User: The target is a bacterial deoxyuridine 5'-triphosphate nucleotidohydrolase: MVEVQIRMEAGCSDLFPAKAHDDDAAYDLHSREDLTIDVGEVKLVKTGIFMALPVGYEAQVRPRSGLALKKGVTVLNTPGTIDAGYRGEVGVIMINAGCEPFKVARGDRIAQMVIQELPKVKLVATEELPSSERGAGGFGSTGVSQQR

The starting design is a 90-residue minibinder: GKVVVLRQRVRGPGYTVDLRVRFEIDPNDPEDRKLEKKVKRHFRLSRILLRLADADIIEELVEKVVRDHRKILEERARNVVITYEVRGRR

Modelled complex:
């Protein structure tokens, strides 16, 4: 089991990320603020969450489908990536693409967060790529050999 | 009156939405010109919602977008026609 250390802003312990159901993929994120997002407006909403992801992990901030369906509100930069070295407050960049102002109350669920393991990757420069069954058309799935 | 036609094709993860909004206004009525600007703005904003949605909610979301545009337009516009098509790949 991977542990992710979470520090909550003072007075925000009630806003700790939680899953609605144990088998859900995502944690609910809550606003620590009261604010209004007018139609067409973009606002950063603070969550009170600070986290230390282990190296090799990321977190993604995703919209809630219910907000999109009911209010036309979404997360502008979804999926918002949180890197393992980030120690700042987790914020949700929200846009109101609906037809009326959207009021956010402290404690409202405004987004979801998914934590994922990343594979170790080394990018290696090359001038040519290996052949594949999909090919580039000229080398085709027919398997006509143009080994070079 | 003036006929306004707004069209967009939005490609999201695993779906494509075609949306068309047609309505008529009096271009000499300042309130109708305000309405035209408002609905054009909402039409542009709807692209963001439709592009960023999960495929499992896209049909419901398009229906919401259509209802929102009709609600705005029914205040003053005439001959409102809104059509859409949602296509998925798997």

Where do they meet?

Reply: The binder's first helix lays L45, I48, L49 and L52 across target G40, G72, T74, T78, I95 and A97, while its R41 and H42 hydrogen-bond to the target backbone. Its second helix gathers I57, L61 and K64 around target L69. All structures and binding effects described here are computed, with none measured. Each variant is compared with the reference, the best design so far.

User: What does E to I at position 60 do?

Reply: Predicted binding is much weaker. Binder E60, in the second helix, only grazes target L69, yet the variant has no reliable pose. That faint contact does not explain the loss.

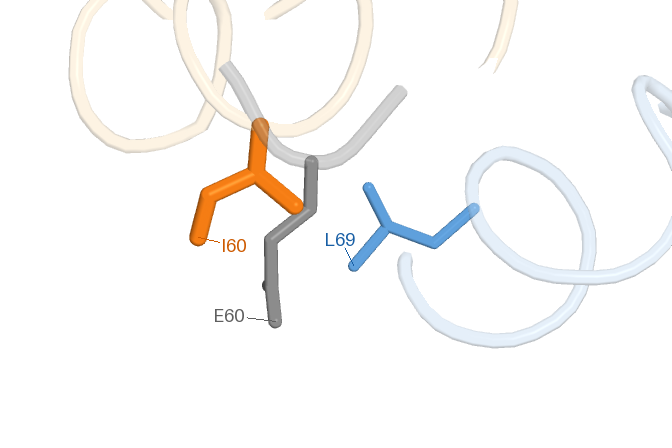
E to I at position 60 beside target L69, with the old side chain gray, the new one orange and target residues blue. Only one of the repeated predictions is pictured each time, with dashes for its possible hydrogen bonds; the text counts only contacts that most of the models share.

User: And L to M at position 61?

Reply: Predicted affinity is about level, so the leucine stays. It rests against target L69, and methionine reaches A68 too. Binder L49 and K64 lose contact with target T74 and K70, respectively, which may offset that gain.

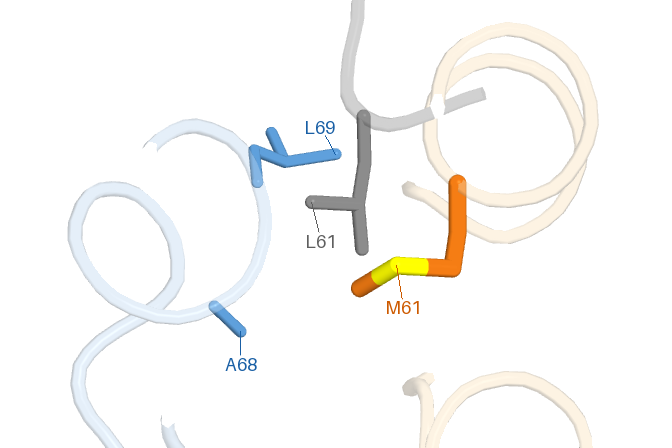
L to M at position 61, with target A68 and L69.

User: What about L to K at position 45 with K to H at position 64?

Reply: The modelled interaction gets far weaker. In the reference, binder L45 covers target G40 and A97, and binder K64 lies along target L69, K70 and K71. The variant cannot be placed reliably. Burying a charge at 45 could be costly, but neither mutation is isolated.

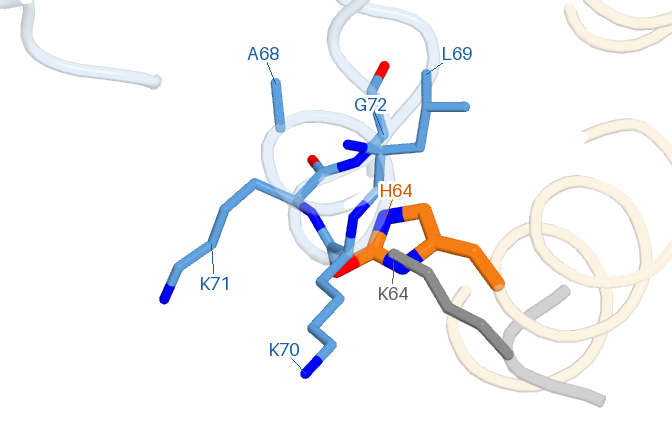
K to H at position 64, with target A68 through G72.

User: How does L to P at position 49 fare?

Reply: Predicted affinity falls sharply. Binder L49 sits against target G72, T74 and A97, while the proline variant's pose is uncertain. Proline lacks a backbone amide hydrogen and probably disrupts the first helix.

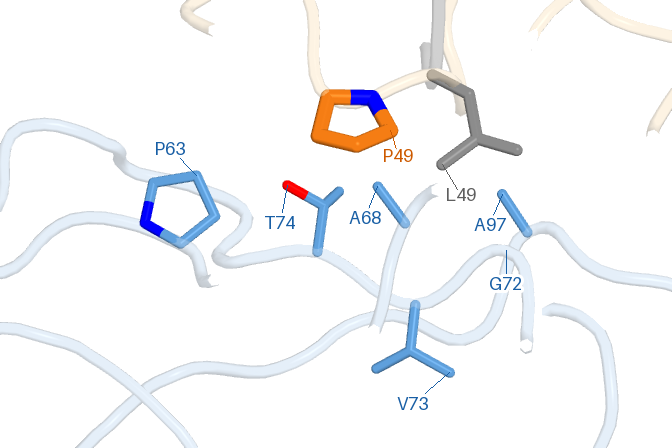
L to P at position 49, laid onto the earlier pose, with target G72, T74 and A97.

User: What happens with H to S at position 42?

Reply: Predicted binding is weaker. Histidine hydrogen-bonds to the backbone of target G98 and leans on C99. Serine merely brushes C99, apparently too short to bond to this loop.

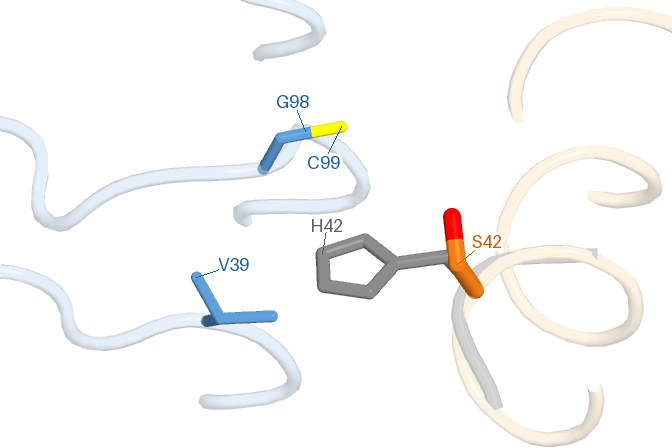
H to S at position 42, with target V39, G98 and C99.

User: And H to Q at position 42?

Reply: Predicted affinity rises, making this the new reference. Glutamine keeps the contacts with target G98 and C99 and adds a hydrogen bond to the backbone of A97. Its flexible amide seems to have the reach and geometry this loop needs.

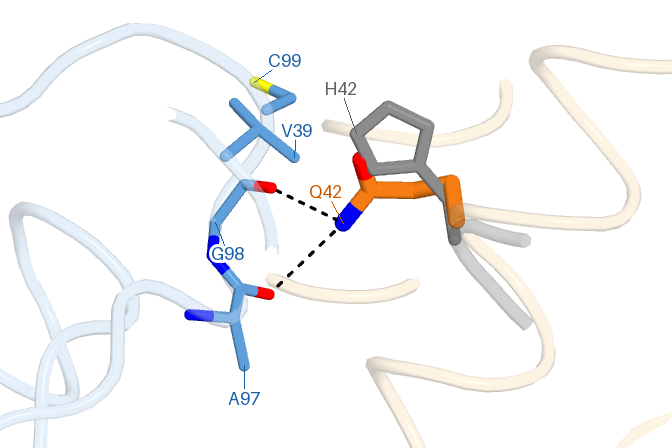
H to Q at position 42, with target A97, G98 and C99.

User: What comes of L to N at position 52 with A to P at position 55?

Reply: The modelled interaction gets stronger, and both mutations carry forward. In the reference, binder L52 only skims target T74, V75 and L76, whereas asparagine settles against T78. Binder E60 also gains contact with target L69. Position 55 has no lasting target contact either way, though proline might steady the start of the second helix. Either mutation could be responsible.

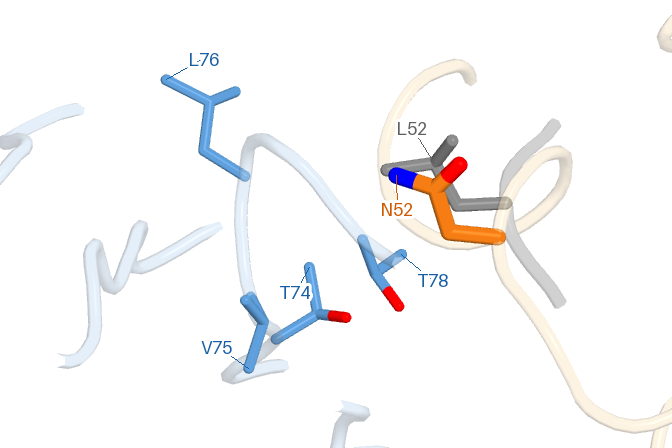
L to N at position 52, with target T74, V75, L76 and T78.

User: What about R to L at position 11?

Reply: Predicted binding is essentially unchanged, and the reference stands. Neither side chain on the binder's first strand engages the target steadily. Binder K64 loses contact with target K70 at no evident cost.

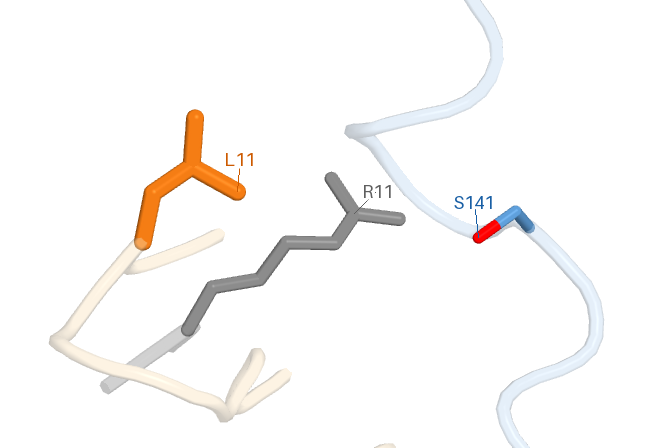
R to L at position 11, with target S141.

User: And L to I at position 49 with D to E at position 68?

Reply: There is a large fall in predicted affinity, which the contacts do not explain. Isoleucine keeps leucine's current contacts with target A68, G72 and T74 and adds A97, while either acid at 68 meets target C99. Isoleucine's branching near the backbone may suit the helix less, but the longer acid could also matter.

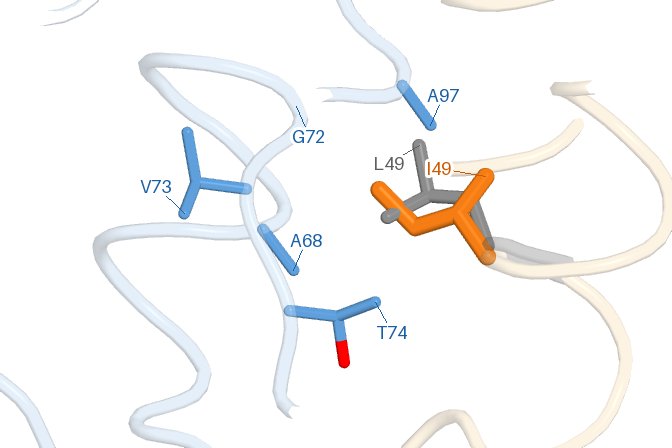
L to I at position 49, with target A68, G72, T74 and A97.

User: What does I to T at position 57 do?

Reply: The modelled interaction gets weaker. Isoleucine spans S65 and L69 on the target helix, while threonine retains only L69. A smaller, more polar side chain probably covers this patch less well.

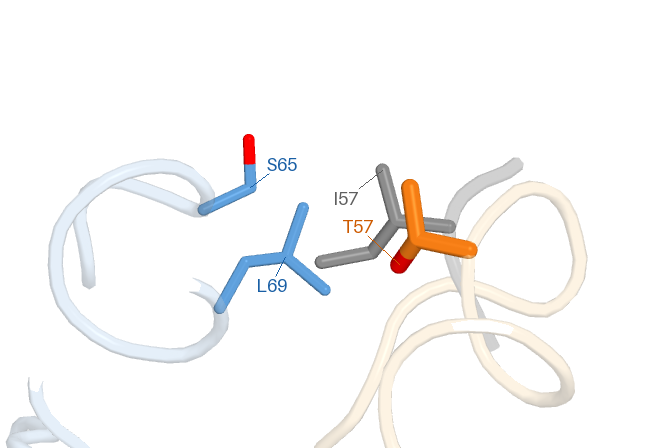
I to T at position 57, with target S65 and L69.

User: How about E to Y at position 60?

Reply: Predicted binding is far weaker. Glutamate now rests on target L69, which tyrosine hardly reaches, and binder K64 loses target K70. The ring may fit poorly, or the missing negative charge may matter.

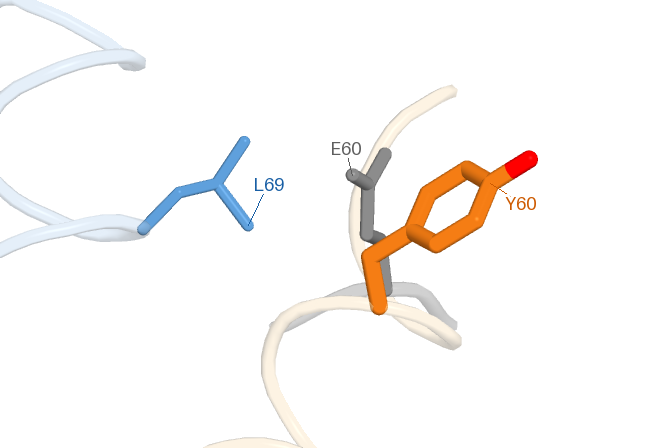
E to Y at position 60, with target L69.

User: And K to R at position 64?

Reply: Predicted affinity holds about steady, so lysine stays. It lies along target L69, K70 and K71, whereas arginine hydrogen-bonds to the backbone of L69 and K70 and contacts K71 and G72. The new bonds may only repay the cost of displacing water.

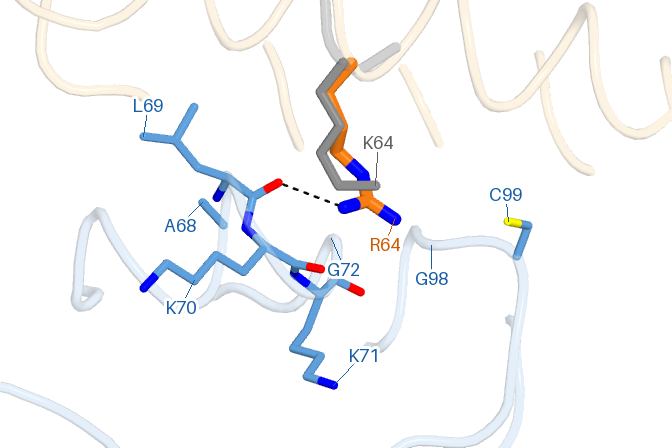
K to R at position 64, with target L69, K70, K71 and G72.

User: What does E to I at position 60 do in the current reference?

Reply: Predicted binding is weaker. Both side chains contact target L69. Binder N52 gains a hydrogen bond to the backbone of target V75, while binder K64 loses target K70. Together, the variants at 60 suggest that glutamate's charge or polarity contributes beyond packing.

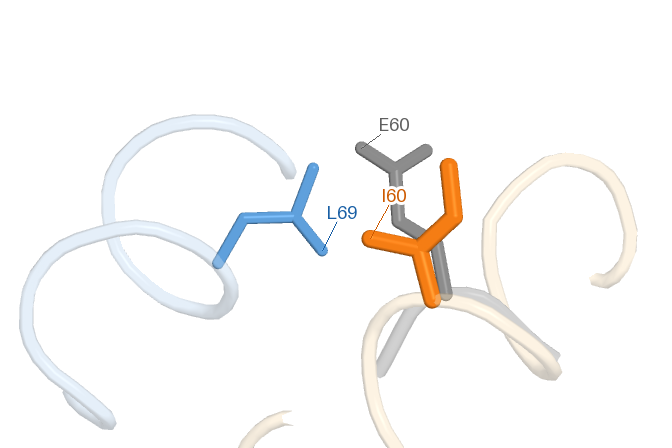
E to I at position 60, with target L69.

User: What about K to L at position 64 with D to S at position 68?

Reply: Predicted affinity falls steeply. Binder K64 normally meets target L69 through K71, and binder D68 meets target C99, but this variant has no dependable pose. These charged residues may help position the second helix, though their separate roles are unresolved.

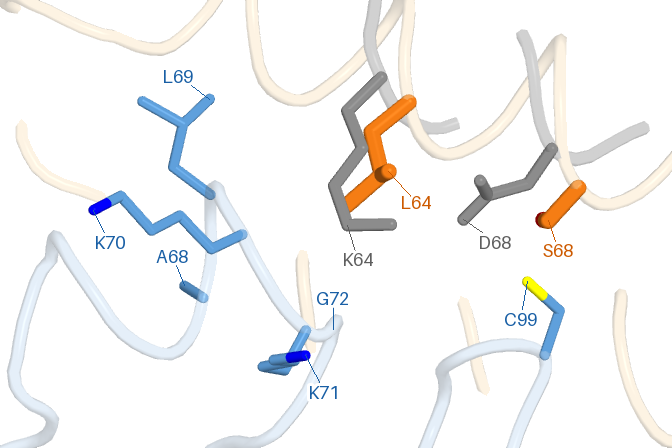
K to L at position 64 and D to S at position 68, with target L69, K70, K71 and C99.

User: And P to R at position 13?

Reply: Predicted binding is stronger, and this becomes the reference. Proline in this binder loop has no steady target contact, and arginine lies near target R62, a like charge that would not explain a gain. However, the pose shifts: binder N52 now hydrogen-bonds to the backbone of target V75 and L76, while binder K64 loses target K70. The benefit may therefore be indirect.

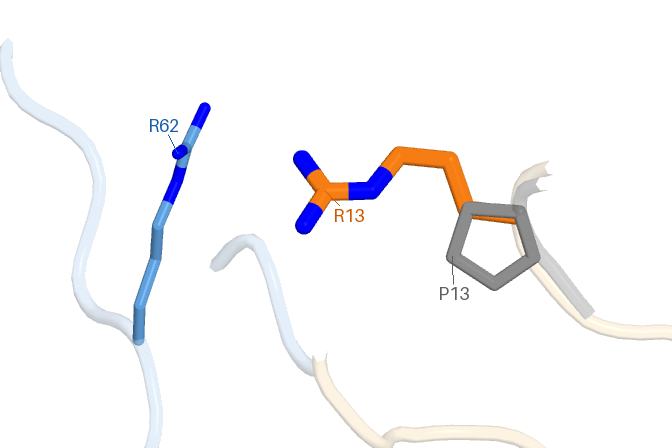
P to R at position 13, with the old binder laid onto the new pose beside target R62.

User: What follows from D to E at position 54 with L to F at position 61?

Reply: The modelled interaction gets weaker. In a binder loop, glutamate hydrogen-bonds to target S65, which aspartate only grazes. Phenylalanine, like leucine here, contacts target A68 and L69. But the pose moves: binder I48 loses target L76, binder N52 loses its bond to target V75, and binder L49 trades target A68 for A97. Those changes may outweigh the new bond.

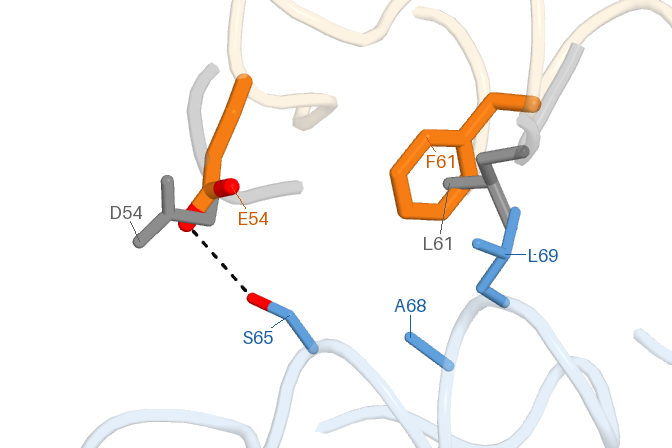
L to F at position 61 and D to E at position 54, with target S65, A68 and L69.

User: How about Q to S at position 42 with N to D at position 52?

Reply: Predicted binding is much weaker. Serine gives up the backbone bonds to target A97 and G98. Aspartate loses those to target V75 and L76, only brushing V75 and T78, perhaps because it lacks asparagine's hydrogen-bond donor. As the pose shifts, binder I48 loses target L76 and binder K64 regains target K70. Both mutations may contribute.

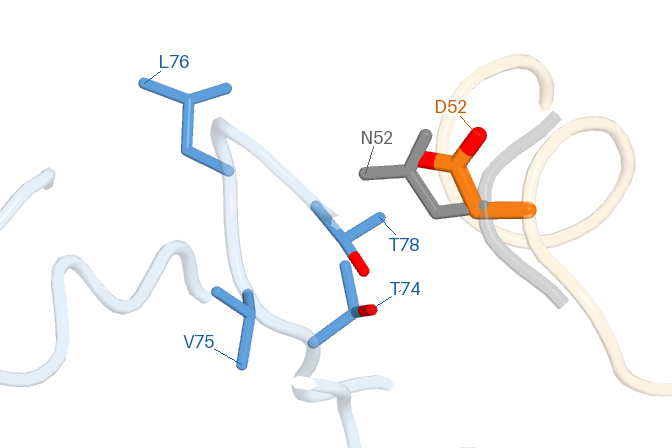
N to D at position 52, with target T74, V75, L76 and T78.

User: And L to I at position 45 with L to F at position 61?

Reply: Predicted affinity falls a long way. Isoleucine keeps target A97 but loses G40, while phenylalanine retains target A68 and L69. The pose shifts, and binder I57 loses target S65 and L69. Both variants containing F61 move the binder, hinting at crowding, but neither isolates that mutation.

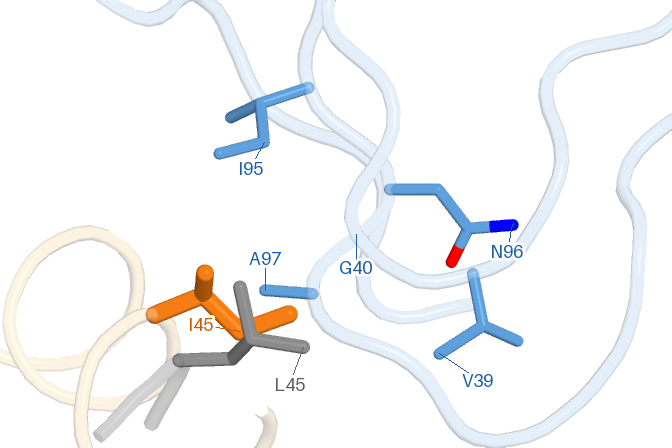
L to I at position 45, with target G40, I95 and A97.

User: Which design is best overall?

Reply: It combines P to R at position 13, H to Q at position 42, L to N at position 52 and A to P at position 55. Its predicted binding is far stronger than the starting design's, and its interface is modelled with confidence.

Its sequence is: GKVVVLRQRVRGRGYTVDLRVRFEIDPNDPEDRKLEKKVKRQFRLSRILLRNADPDIIEELVEKVVRDHRKILEERARNVVITYEVRGRR

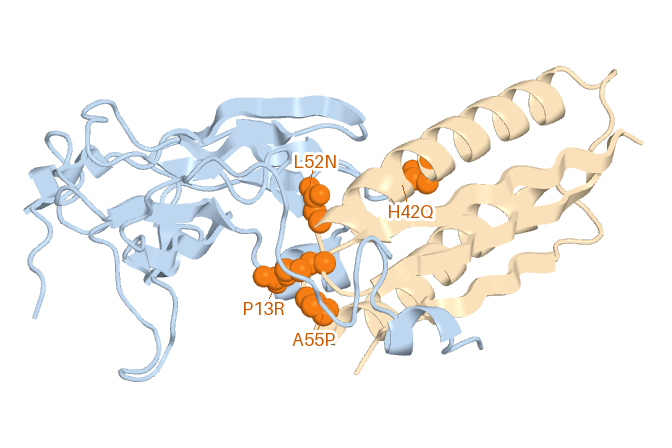
The final complex, with the target pale blue, the binder pale orange and side chains that differ from the start as orange spheres.

User: What does this target want from a binder?

Reply: The predictions favor a nonpolar center flanked by hydrogen bonds to the target backbone. On the binder's first helix, L45 covers target G40 and A97, I48 covers target L76 and I95, and L49 covers target A68, G72 and T74. Around them, binder R41 bonds to target V39, and the amides Q42 and N52 bond to target A97 and G98, and V75 and L76, respectively.

On the second helix, they favor surrounding target L69 with isoleucine at 57, glutamate at 60, leucine or methionine at 61, and lysine or arginine at 64. Arginine at binder position 13 seems to help through the pose.

They disfavor serine at 42, proline at 49, threonine at 57, and isoleucine or tyrosine at 60. Paired mutations cast less certain doubt on lysine at 45, isoleucine at 45 or 49, aspartate at 52, phenylalanine at 61, and removing the charges at 64 and 68.